A nanobody against a nucleotidyltransferase domain-containing protein

The target, a nucleotidyltransferase domain-containing protein, had the sequence: MDKHLSKTDCFSGYPKEISDIVSKLKEFYKPEMVILFGSWARGDYSEGSDVDFLIVKRTKRRPLWRRVDVRRIVGTDIPMDVVVYTPREFEELQKSGSAFLKDVLKEGKILYEKG

The starting binder, a nanobody (VHH), had the sequence: QVQLVESGGGLVQAGDSLRLSCAASGRTSSIRAMAWFRQAPGKEREFVAAIYLRFSLTYYADSVRGRFTISKDNAKNTVNLRMNSLKSEDTAIYYCAASRGYDLAGLDRPGEYDYWGQGTQVTVSS

The site combined the target's strand residues Glu32, Met33, Val56, Lys109, Ile110 and Glu113 with helical residues, including Phe90, Gln94 and Leu105, and neighbouring loops. The binder met it through CDR2 and CDR3. Residues are numbered sequentially along each chain, not by an antibody scheme.

All structures and outcomes here came from a prediction model and may not reflect real binding. Each mutant was made from, and compared with, the best design so far, called the incumbent.

1. Valine in place of Tyr102, in CDR3, rendered the binder far less potent in the prediction. The tyrosine had rested against the target's Cys10 and Ile110 and shared a backbone hydrogen bond with Ile110. With valine, no reliable pose was found. The short, branched side chain probably could not cover the same surface, and the starting design remained the incumbent.

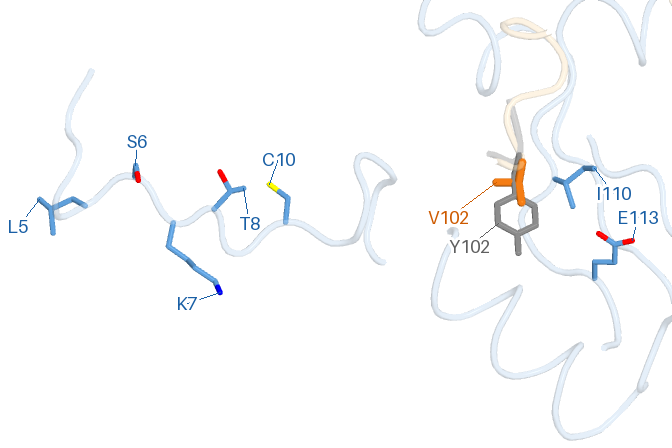
Valine in place of Tyr102 near the target's Cys10, Ile110 and Glu113, with the old side chain gray, the new one orange and target residues blue. Each close-up shows one of several predicted models, with close polar atoms joined by dashes; the discussion ignores those that don't recur across predictions.

2. With tyrosine in place of Arg54, in CDR2, the binder was predicted to bind more tightly. Arginine had formed salt bridges with the target's Glu32 and Glu113. Tyrosine hydrogen-bonded to the side chain and backbone of Glu32 and lay against Met33, Glu113 and Gly115, while the binder's Arg32 took up a salt bridge with Glu113. A ring with a polar tip seemed to suit this partly greasy, partly acidic patch. The mutant became the incumbent.

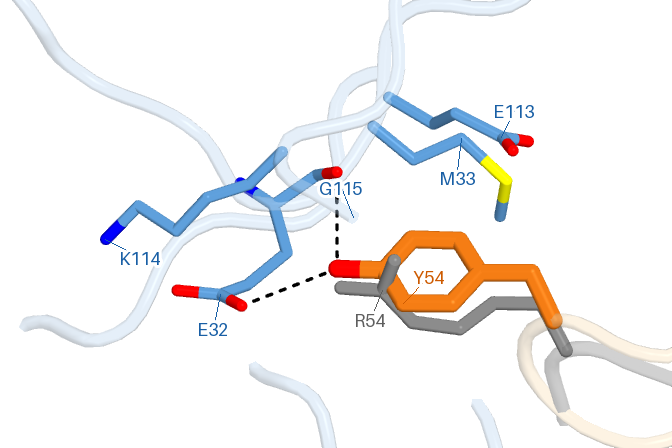
Tyrosine in place of Arg54, with the target's Glu32, Met33, Glu113 and Gly115.

3. Against the target, the form with isoleucine in place of Asp103, in CDR3, was predicted to perform far worse than the incumbent. Aspartate had made a salt bridge with the target's Lys109, whereas isoleucine found no lasting partner. The pose shifted, rearranging contacts along CDR2. The charge pair had probably helped hold the binder in register, and Asp103 was retained.

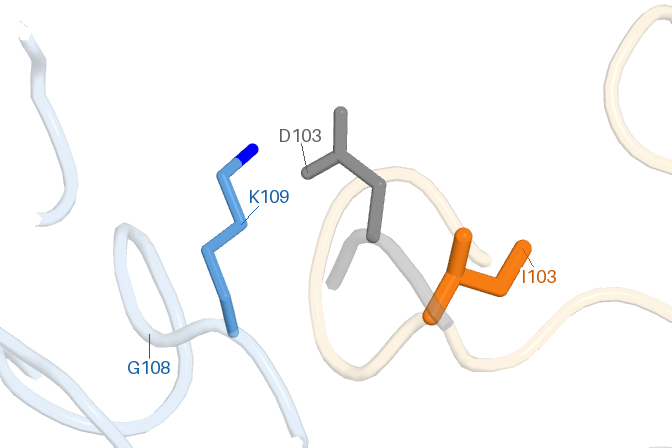
Isoleucine in place of Asp103, with the target's Gly108 and Lys109.

4. For phenylalanine in place of Leu57, in CDR2, computed binding was lower. Leucine had touched the target's Phe90 and Leu105; phenylalanine kept these and also reached Met33, Ile35 and Gln94. The wider contact did not account for the loss, though the rigid ring may have fitted awkwardly. The substitution was dropped.

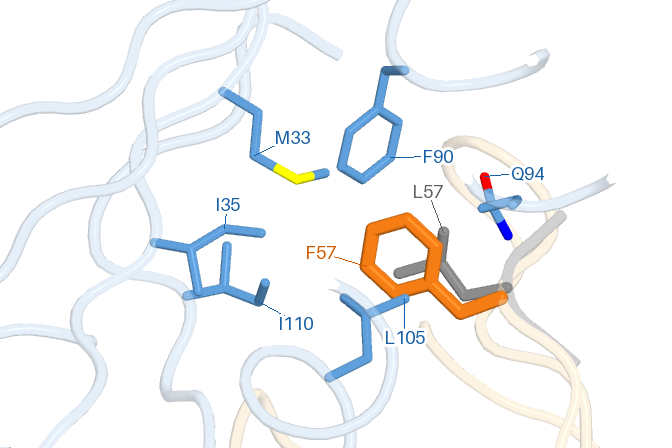
Phenylalanine in place of Leu57, with the target's Met33, Ile35, Phe90, Gln94 and Leu105.

5. Bearing lysine in place of Tyr54, the binder was predicted to bind less strongly. Lysine still lay along the target's Met33 and Glu113 and hydrogen-bonded to the backbone of Lys114, but the tyrosine's contacts with Glu32 and Gly115 were gone. Since arginine had also been inferior here, the ring and hydroxyl appeared to be worth more than a positive charge. Tyr54 stayed.

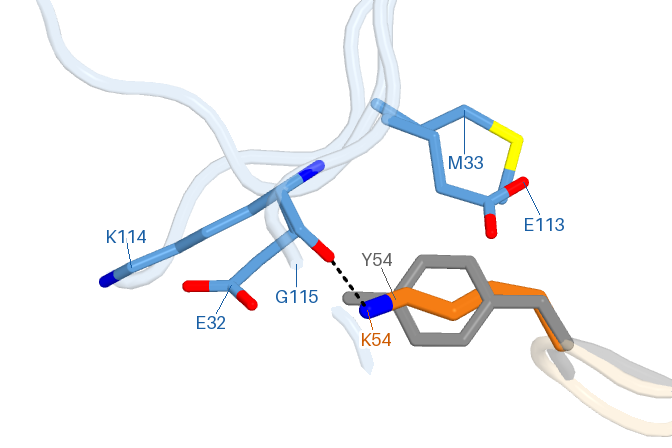
Lysine in place of Tyr54, with the target's Glu32, Met33, Glu113 and Lys114.

6. With phenylalanine in place of Tyr102, modelled binding stayed about level. The new ring preserved both the packing and the backbone hydrogen bond with the target's Ile110, although the binder's Asp103 no longer packed against Lys109. The hydroxyl therefore seemed dispensable. Without a clear gain, the incumbent stood.

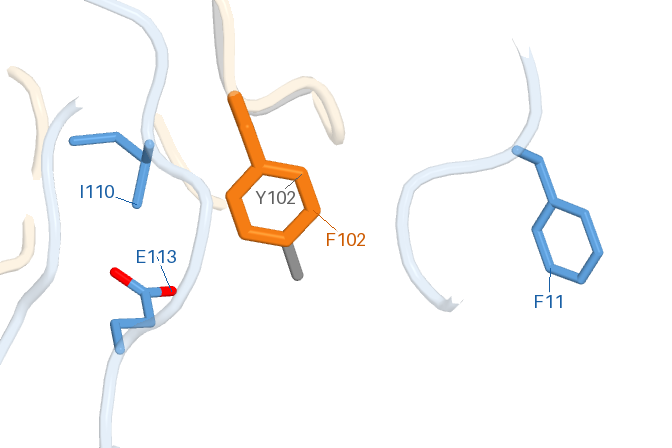
Phenylalanine in place of Tyr102, with the target's Phe11, Ile110 and Glu113.

7. Tyrosine in place of the binder's Arg32, in CDR1, rendered it much less potent by prediction. The salt bridge to the target's Glu113 was forfeited, and the model could not place the mutant with confidence. With position 54 now neutral, Arg32 may have been needed to balance that glutamate. It was retained.

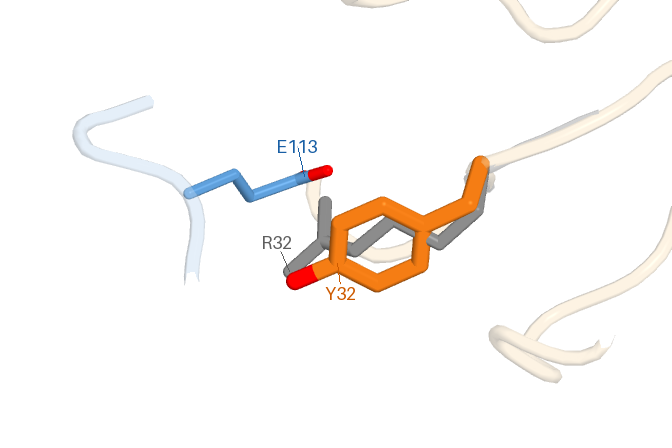
Tyrosine in place of Arg32, with the mutant laid onto the incumbent's pose beside the target's Glu113.

8. With histidine in place of Tyr59, in CDR2, the binder appeared in the model to bind less tightly. Tyrosine had leaned on the target's Leu105 and hydrogen-bonded to its backbone. Histidine made no consistent contact, presumably because its smaller ring fell short. Tyr59 was kept.

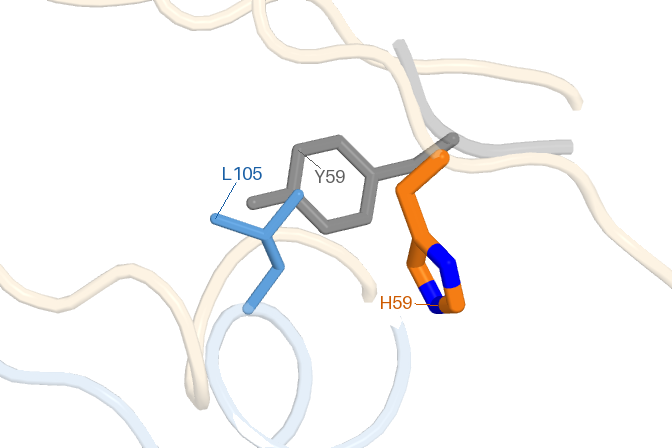
Histidine in place of Tyr59, with the target's Leu105.

9. The form with methionine in place of Tyr102 was predicted to perform worse than the incumbent. Methionine kept the packing and backbone hydrogen bond with the target's Ile110 and also touched Glu113. No lost contact explained the decline, but a flexible chain may have been a poorer support than a flat ring. The incumbent was unchanged.

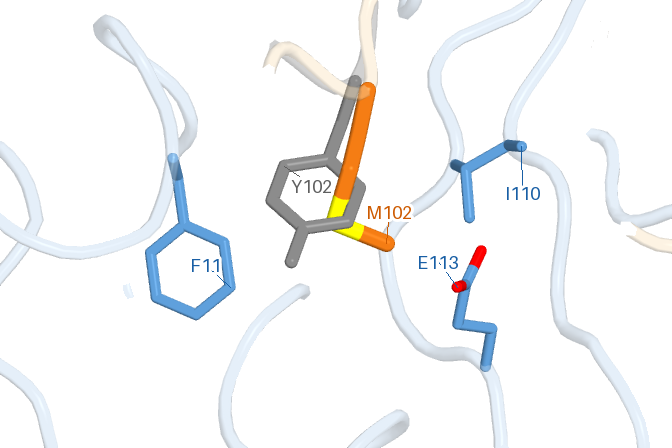
Methionine in place of Tyr102, with the target's Phe11, Ile110 and Glu113.

10. For arginine in place of Tyr102, predicted binding was far lower. The contacts with the target's Ile110 again survived, while the binder's Tyr54 lost its packing on Gly115 and Asp103 its packing on Lys109. These small changes hardly explained so large a fall, and a charge may simply have been unwelcome beside Ile110. Taken together, the substitutions here pointed to a preference for an aromatic ring, and Tyr102 remained.

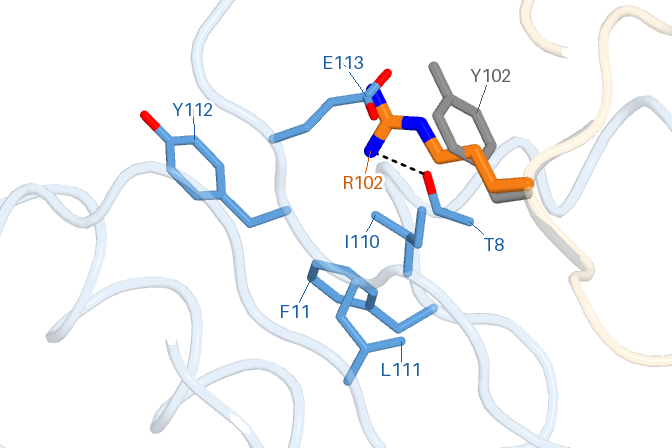
Arginine in place of Tyr102, with the target's Thr8, Phe11, Ile110 and Glu113.

11. Bearing glycine in place of Ala105, in CDR3, the binder was expected to bind more strongly. Alanine had touched the target's Glu107. Glycine instead made a backbone hydrogen bond with the target's Gly108, and the binder's neighbouring Leu104 reached Ile35. Removing the methyl group probably let the loop settle closer. This mutant became the incumbent.

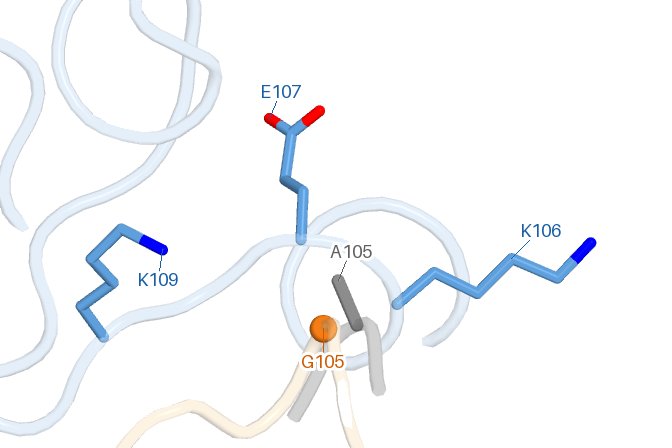
Glycine in place of Ala105, with the target's Lys106, Glu107 and Lys109.

12. With leucine in place of Phe55, in CDR2, computed binding fell sharply. Phenylalanine had spanned the target's Glu32, Met33, Val56, Pro87 and Phe90, but leucine reached only Met33 and Val56. The backbone bond from the binder's Gly105 was also lost. This largely hydrophobic pocket seemed to need the full ring, and Phe55 was kept.

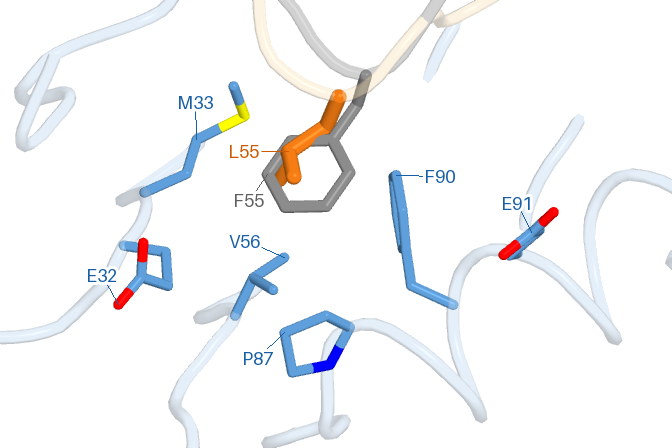
Leucine in place of Phe55, with the target's Glu32, Met33, Val56, Pro87 and Phe90.

13. Threonine in place of Ile31, in CDR1, left the binder's predicted potency essentially unchanged. Neither side chain made lasting contact with the target. The backbone bond between the binder's Gly105 and the target's Gly108 disappeared without evident cost, suggesting that it was not the main benefit of glycine. The substitution was not carried forward.

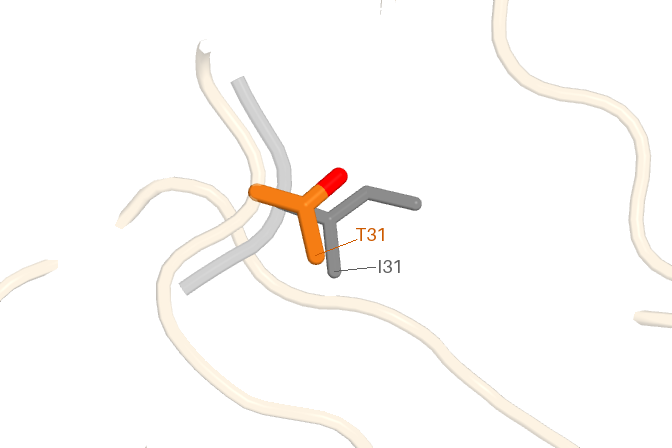
Threonine in place of Ile31, with no target residue close enough to be drawn.

14. With glycine in place of Tyr52, in CDR2, the binder was predicted to bind far less tightly. Tyrosine had bridged the target's Ile110, by packing, and Glu113, by a hydrogen bond. Glycine could do neither and may also have loosened the loop, and no dependable pose emerged. Tyr52 was retained.

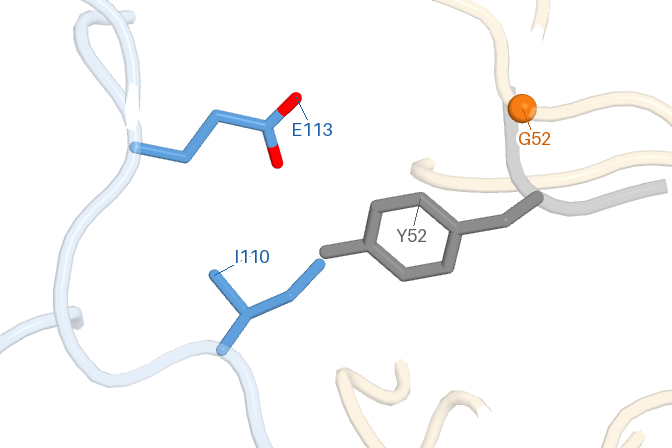
Glycine in place of Tyr52, with the target's Ile110 and Glu113.

15. Against the target, the form with isoleucine in place of Leu57 performed better than the incumbent in the model. In the incumbent, leucine touched only the target's Phe90, whereas isoleucine engaged both Phe90 and Leu105. The backbone bond from the binder's Gly105 was absent here too. Given the earlier result with phenylalanine, shape seemed to matter more than bulk. This mutant became the incumbent.

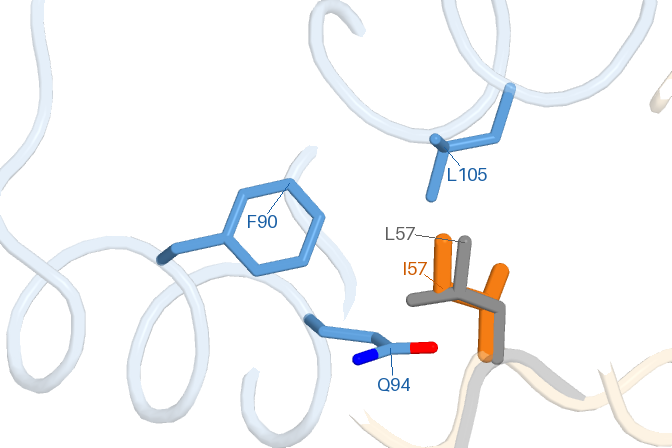
Isoleucine in place of Leu57, with the target's Phe90, Gln94 and Leu105.

16. For tyrosine in place of Gly105, predicted binding was much lower. Glycine had only grazed the target's stretch from Leu105 to Gly108, and with tyrosine the model gave no trustworthy pose. So little contact probably reflected a tight approach with no room for a ring. Gly105 stayed.

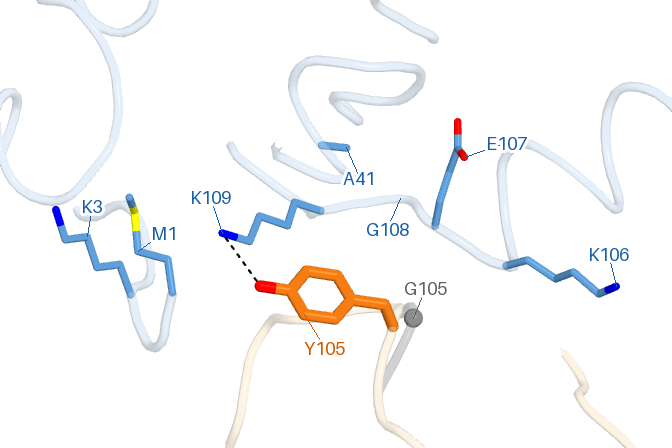
Tyrosine in place of Gly105, with the target's Lys106, Glu107, Gly108 and Lys109.

17. Bearing valine in place of Gly105, the binder was predicted to bind far less strongly. Where glycine had skimmed the same stretch of the target, valine again left the pose unresolved. As even alanine had been inferior, the position appeared to need the smallness or backbone freedom of glycine. The incumbent stood.

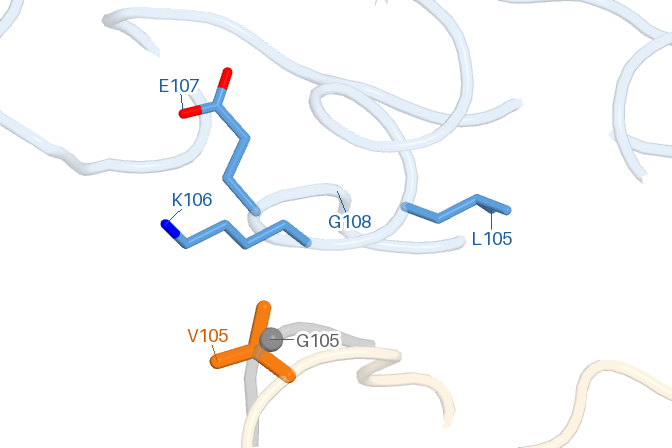
Valine in place of Gly105, with the target's Leu105, Lys106, Glu107 and Gly108.

The best design carried tyrosine in place of Arg54, isoleucine in place of Leu57 and glycine in place of Ala105. It was predicted to bind far better than the starting binder, with a confidently modelled interface.

Its sequence was: QVQLVESGGGLVQAGDSLRLSCAASGRTSSIRAMAWFRQAPGKEREFVAAIYLYFSITYYADSVRGRFTISKDNAKNTVNLRMNSLKSEDTAIYYCAASRGYDLGGLDRPGEYDYWGQGTQVTVSS

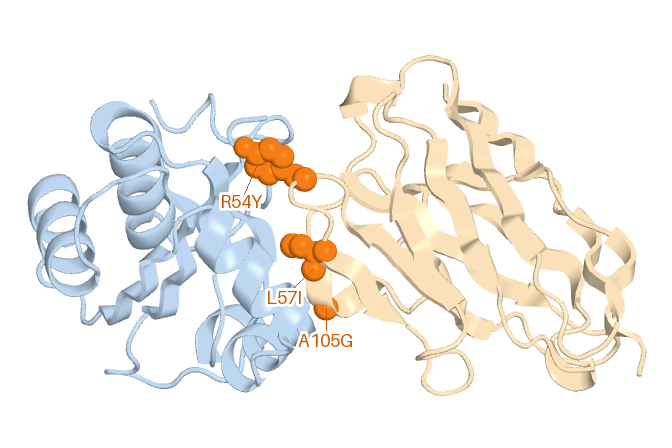
The whole final complex, with the target pale blue, the binder pale orange and side chains that differ from the start as orange spheres.

For this target, the predictions favored a binder rich in aromatic side chains: Phe55 in the pocket between the target's Met33 and Phe90, Tyr54 against Glu32, Tyr52 across Ile110 and Glu113, Tyr59 reaching Leu105, and tyrosine or phenylalanine at position 102 over Ile110. They favored isoleucine at binder position 57 and glycine at 105, together with salt bridges from the binder's Arg32 to Glu113 and Asp103 to Lys109. The binder's Leu104 lay against Ile35, Leu105 and Ile110 but was never varied. The predictions disfavored breaking either salt bridge, shrinking the rings, placing a positive charge at 54 or 102, and adding bulk at 57 or 105.